Mutations in a nanobody against an ACT domain-containing protein

A phenylalanine on one strand of the target, an ACT domain-containing protein from the PVC group, sits amid the site studied here, with hydrophobic side chains around it and arginines nearby. The binder is a 115-residue nanobody, numbered sequentially along its chain rather than by an antibody scheme. All structures and binding effects below come from computation, and none is measured.

Target sequence: MGSTLFFLYEDRPGVIGAIGRLLADAHINIEDMRNPHDRETNRSLAILKVNQQVSTEVMERIRTEITARAAFYIKF

Starting nanobody: EVQLVESGGGLVQAGESLRLSCAASGSTGEIDQMGWYRQPPGKQREGVAAIISKDLIVYAESVKGRFAISKANAKNTVYLQMNSLRPEDTAVYYCKVDLDYGLYWGQGTQVTVSS

Predicted complex (target, then binder):
């Protein structure tokens, strides 16, 4: 039913906001989120549980917009 | 240019095992993620397993305990050991590699599990 999304990115202001806006533009609600940060690499991982399946197209659009280093998604 | 070569697919009986491999060659640079997706017949592509960054391993719930992802860094190769296969694991399996400058998909390898 839902999906868990993963985005690895260079830590900087505005990334979470952009992810939220792009998901909202696709009419996707975020149900839970975690955002661990690695101080040694200065990279963060956004882990989002959303209420529907997300297409590869939406994932690639978000990846490009936030210049993510990696993106992955699983159902459920 | 980066090329991904997937291998190891095929037709097997339920309960059997397969091992997929995906080798990345060419100008890879830093590899940020290696992982596997699958597309079952008539369904949307879905994530199966990934190694994100150095050591975070993620599995889809439907494969936990049955599939194991691993990598050989010296070969830029990721493996998917698929045990206790079920008919619902039937799909085209795709390797995906995330690099500093882009992402690459393998060509896909068919896995068919008959009952």

Each mutant is made from, and compared with, the best design so far, called the working design. Mutations are always in the nanobody.

The first mutant is Q33->V in CDR1, where glutamine rests on target A70 and hydrogen bonds to the backbone of A71. The modelled interaction gets weaker. Valine keeps the A70 contact but probably offers too little reach to make up for the lost bond. A backbone hydrogen bond between binder G47 and target Y73 also disappears.

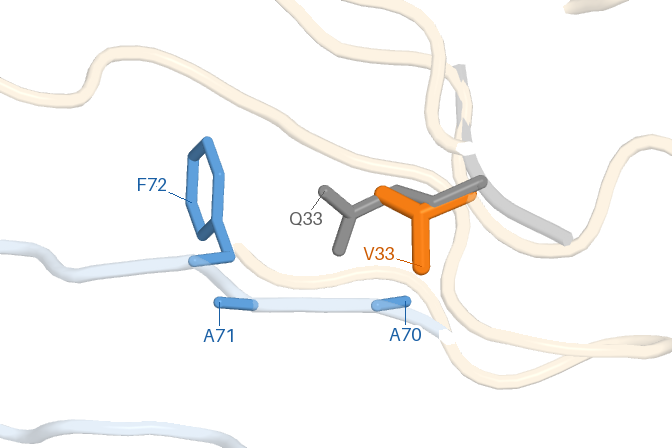
Q33->V beside target A70, A71 and F72, with the old side chain gray, the new one orange and the target blue. Throughout, dashed lines are the polar contacts of just the one model drawn; the discussion ignores those that don't recur across predictions.

The next mutant combines E30->Q in CDR1 with I52->V and S53->P in CDR2. E30 forms salt bridges with target R43 and R69, I52 lies against F6, and S53 grazes L8. The modelled interaction becomes much weaker. No reliable binding arrangement emerges, so the loss cannot be assigned to any one mutation.

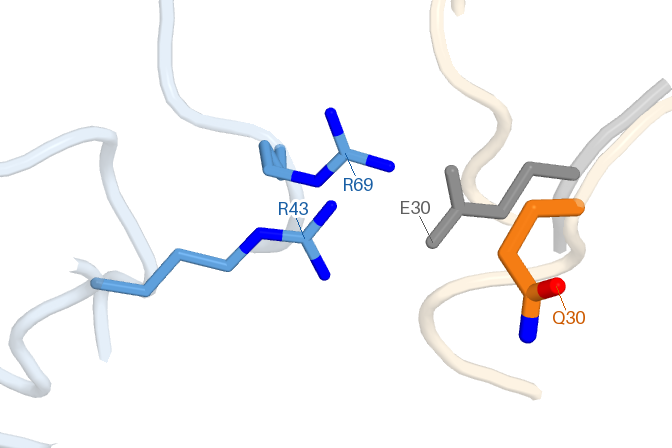
E30->Q with target R43 and R69.

I52->V is then tested alone, trimming the side chain that meets target F6. This weakens the modelled interaction. Valine only brushes F6 and L8, binder L56 now leans on F6, and the G47 bond to target Y73 is lost. The shorter residue seems to underfill this hydrophobic patch.

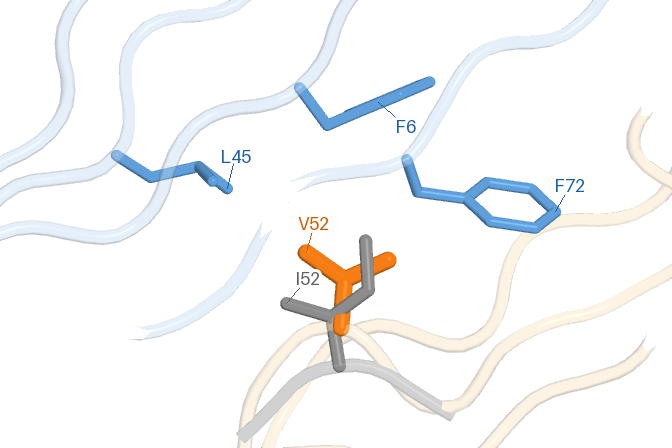
I52->V with target F6, L45 and F72.

In CDR3, L103->V shortens a residue lying against target R63. The modelled interaction gets stronger, and this mutant becomes the working design. Valine lies against R63 too, so the contacts do not explain the gain.

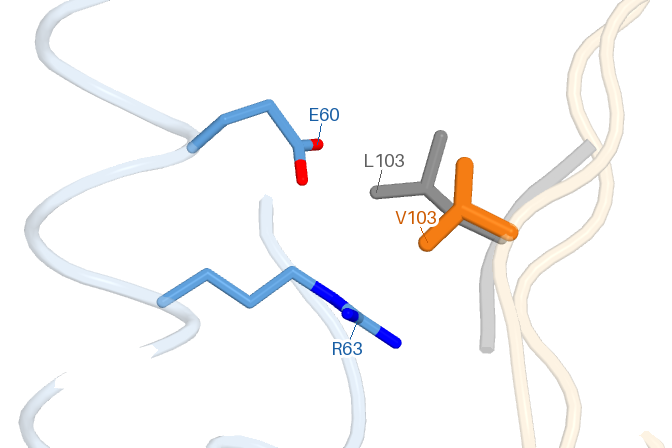
L103->V with target E60 and R63.

L56->F enlarges a CDR2 residue that only just reaches target L45. The result is a stronger modelled interaction, and the mutation is kept. The ring settles against both F6 and L45, probably burying greasy surface that leucine covers poorly.

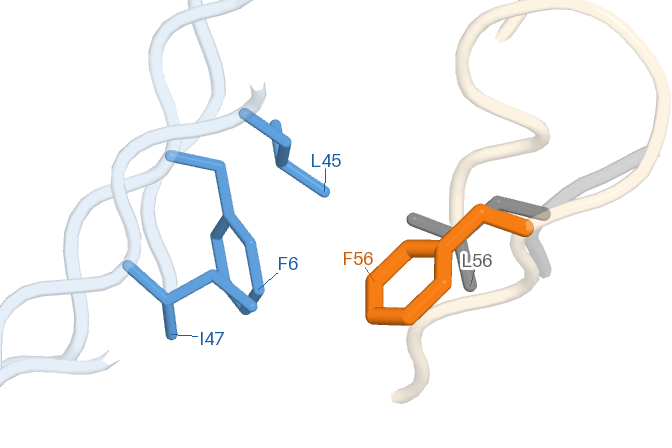
L56->F with target F6, L45 and I47.

I52->S puts a small polar residue in place of the isoleucine, which now contacts target F6 and L8. The modelled interaction gets far weaker. Serine makes no lasting contact with the target, and binder Q33 loses a contact it has acquired with F72. A hydroxyl group is presumably a poor substitute for hydrocarbon here.

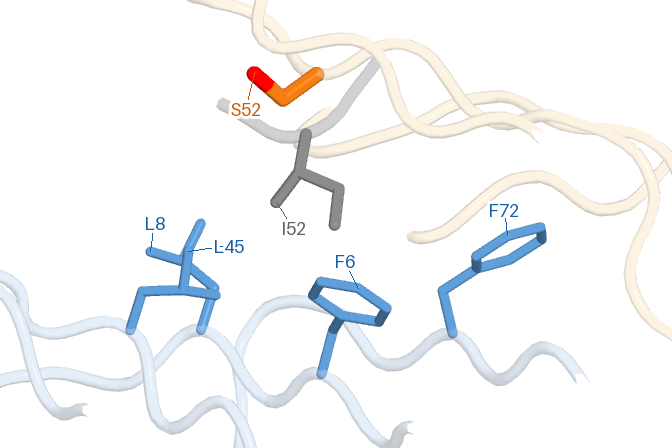
I52->S with target F6, L8, L45 and F72.

Next door, S53->G removes a side chain that skims target L8. The modelled interaction strengthens, and glycine joins the working design. It still only skims L8, and binder Q33 comes away from target F72, so the contacts offer no explanation. Extra backbone freedom may help CDR2 settle.

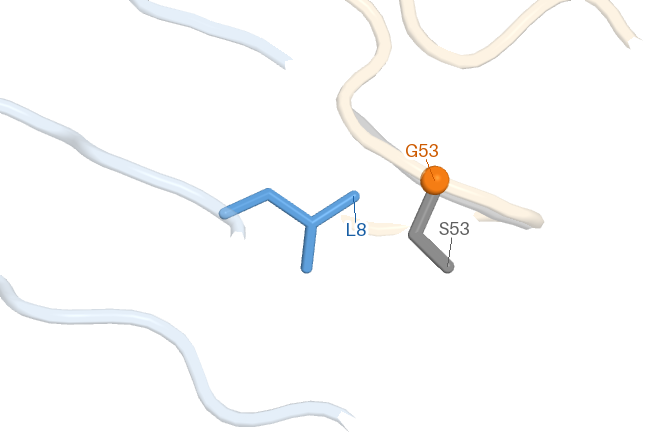
S53->G with target L8.

D32->I replaces a CDR1 aspartate that pairs with target R43 and R69 and also lies against R69. A much weaker modelled interaction follows. The nanobody docks differently, with isoleucine on A70. The buried or closely held charge of the aspartate likely helps fix the binder's orientation, which a hydrocarbon cannot do through the arginines.

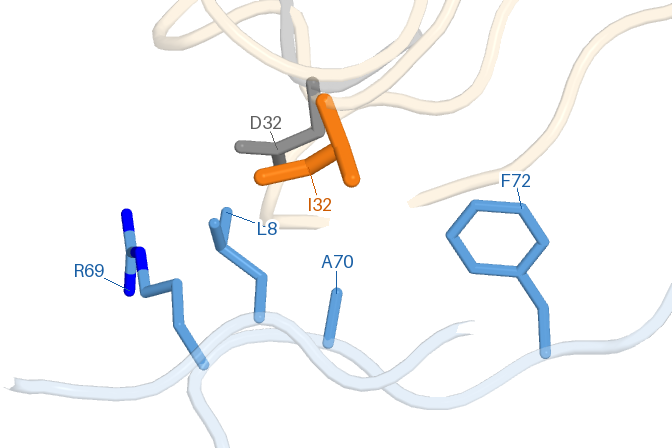
D32->I with target L8, R69, A70 and F72, the old binder laid onto the new pose.

I52->N, G53->T and D100->S are made together. I52 contacts target F6 and L8, G53 grazes L8, and D100 in CDR3 forms a salt bridge with R69. The modelled interaction weakens sharply. Neither N52 nor T53 holds a contact, and S100 hardly reaches R69, although binder K54 gains a salt bridge to target D38. The result agrees with the cost of serine at position 52, but the individual effects cannot be separated.

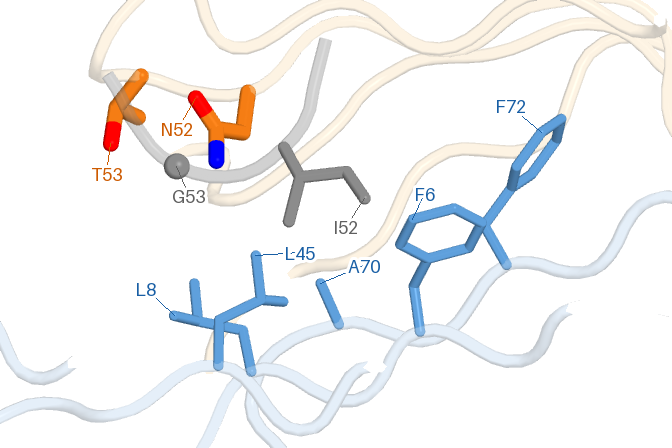
I52->N and G53->T with target F6, L8, L45, A70 and F72.

Another combination is Q33->L, L99->I and V103->Q. Q33 meets target A70 and the A71 backbone, L99 in CDR3 has no stable contact, and V103 rests on R63. The modelled interaction gets stronger, and all three mutations are carried forward. L33 gives up the hydrogen bond but spans A70 and F72, a reach that valine lacks. Q103 stays on R63 and adds a hydrogen bond to E60, while I99 remains off the target. Binder D32 also gains contact with target L8. Better packing and the new bond may both contribute, but no mutant isolates either.

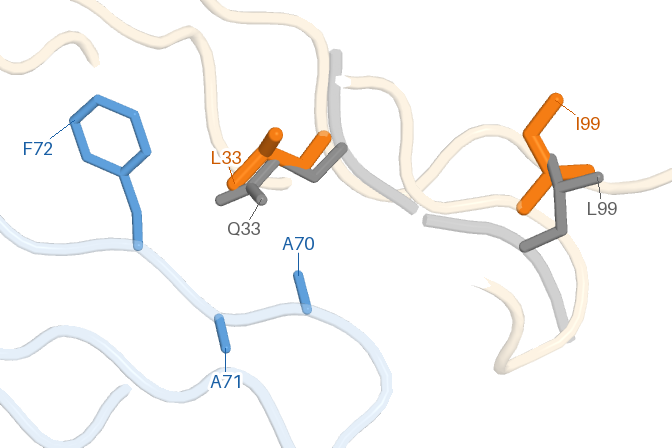
Q33->L and L99->I with target A70, A71 and F72.

Y101->L alters a CDR3 tyrosine that lies across target T67, A68 and R69, hydrogen bonds to R69, and bonds through its own backbone to R63. The modelled interaction is about the same, and the working design keeps tyrosine. Leucine retains the backbone bond and the T67 and R69 packing, suggesting that the other contacts add little.

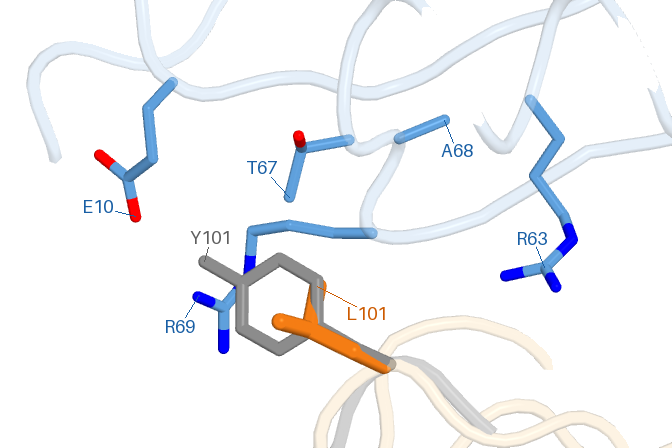
Y101->L with target E10, R63, T67, A68 and R69.

Y101->K places a positive charge at the same spot beside target R69. Again the modelled interaction hardly moves, and the mutation is not adopted. Lysine keeps the backbone bond to R63 and lies along T67 and R69. Its flexibility may soften the repulsion from the nearby arginine.

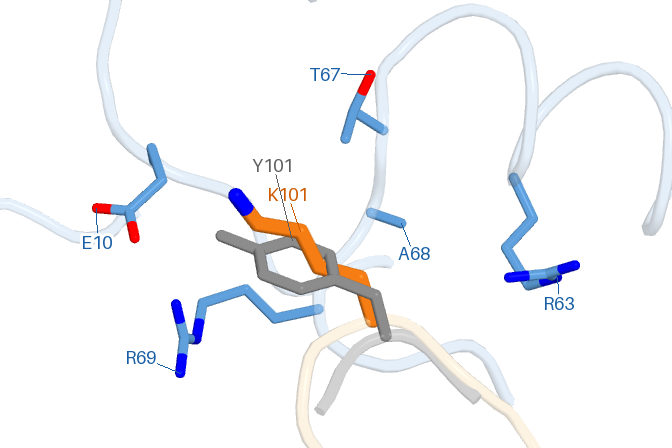
Y101->K with target E10, R63, T67, A68 and R69.

K96->D reverses the charge of a CDR3 residue that hydrogen bonds to the backbone of target A71. With the modelled interaction essentially unchanged, lysine stays. Aspartate only brushes A71 and F72. Binder D98 picks up a salt bridge to target R63, while Y101 loses its bond to R63 and Q103 loses hold of E60 and R63. The rearranged contacts may roughly offset one another.

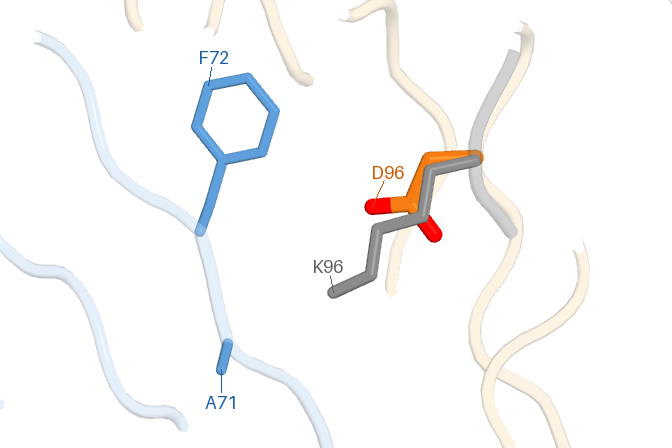
K96->D with target A71 and F72.

E30->I removes the glutamate that pairs with target R43 and R69. The modelled interaction stays about level, and the working design is unaltered. Isoleucine scarcely reaches either arginine, so these salt bridges seem dispensable, perhaps because binder D32 serves the same partners.

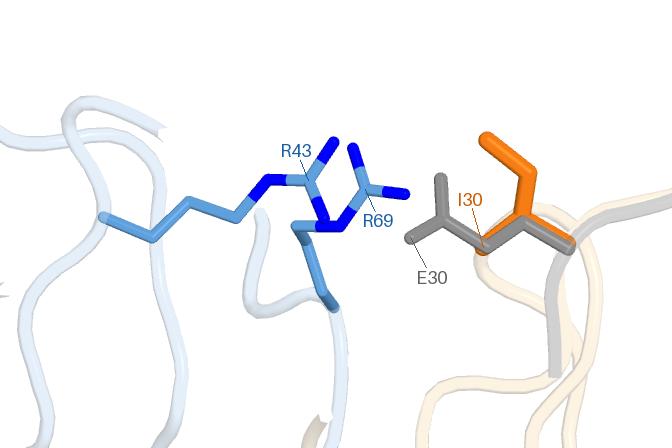
E30->I with target R43 and R69.

Y101->G deletes the whole side chain that covers target T67, A68 and R69. It leaves the modelled interaction much as it is and is not carried forward. The backbone bond to R63 survives, and binder D100 regains a salt bridge with R69, which may compensate for the missing ring.

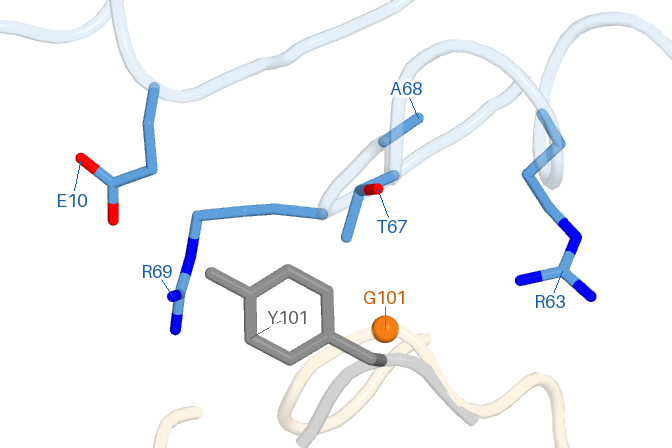
Y101->G with target E10, R63, T67, A68 and R69.

Y101->F takes away only the hydroxyl of the tyrosine that hydrogen bonds to target R69. No clear change in the modelled interaction results, so tyrosine remains. Phenylalanine keeps the packing and the backbone bond to R63. That bond is common to every residue tried here, and the side chain appears to matter little.

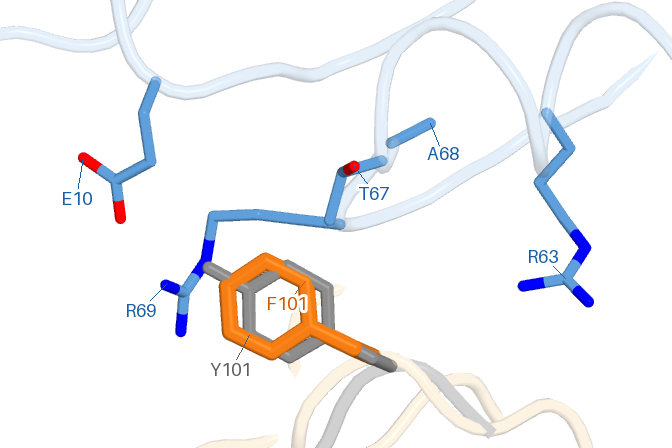
Y101->F with target E10, R63, T67, A68 and R69.

A50->L enlarges a CDR2 residue that sits against target F72. The modelled interaction gets weaker. Leucine touches F6, F72 and I74, but binder I52 shifts from target F6 toward L45 and A70, and binder K54 pairs with target E40. Despite the added contacts, the extra bulk probably crowds a snug region and displaces I52.

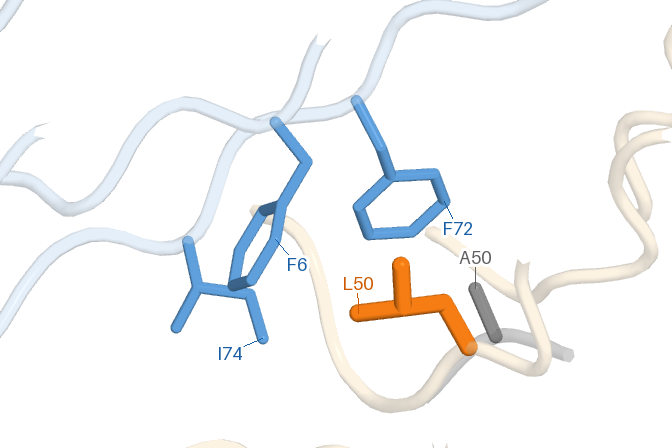
A50->L with target F6, F72 and I74.

I52->P substitutes a compact ring for the side chain resting on target F6 and L8. Here the modelled interaction is weaker. Proline contacts L45 instead, and like the other replacements at this position it seems unable to cover F6 and L8 as isoleucine does.

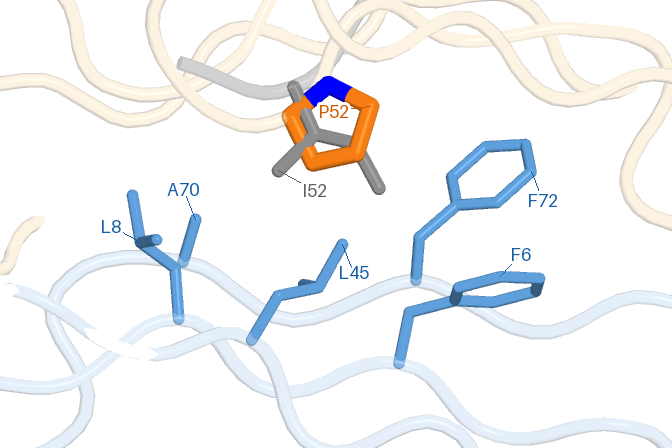
I52->P with target F6, L8, L45, A70 and F72.

The best design overall carries Q33->L, S53->G, L56->F, L99->I and L103->Q, the last by way of valine. Its modelled interaction is far stronger than that of the starting nanobody, and its interface is predicted with confidence.

Final nanobody: EVQLVESGGGLVQAGESLRLSCAASGSTGEIDLMGWYRQPPGKQREGVAAIIGKDFIVYAESVKGRFAISKANAKNTVYLQMNSLRPEDTAVYYCKVDIDYGQYWGQGTQVTVSS

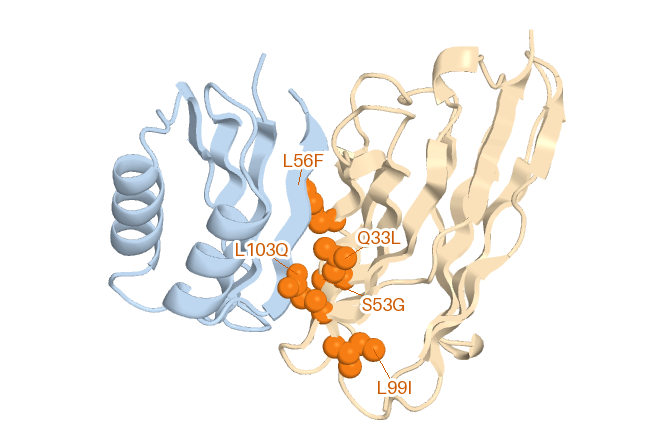
The final complex, with the target pale blue, the binder pale orange and side chains that differ from the start as orange spheres.

The predictions favor a binder that closely covers the target's hydrophobic strand surface. That means isoleucine at 52 on F6 and L8, an aromatic ring at 56 on F6, L45 and I47, a small alanine at 50 against F72, and glycine at 53. Binder Y37, V58 and A60 extend the cover over target F72, Y73 and I74, while R45 and E46 bond to Y73 and K75, though none of these positions is tested.

Among the polar contacts, the predictions favor an aspartate at 32 facing target R43 and R69. Leucine at 33, reaching A70 and F72, and glutamine at 103, reaching E60 and R63, are supported only as part of a combination. Positions 30, 96 and 101 tolerate the substitutions tried. The changes to avoid, as modelled, are a smaller or polar residue at 52, added bulk at 50, valine at 33, and a hydrophobic residue in place of the charge at 32.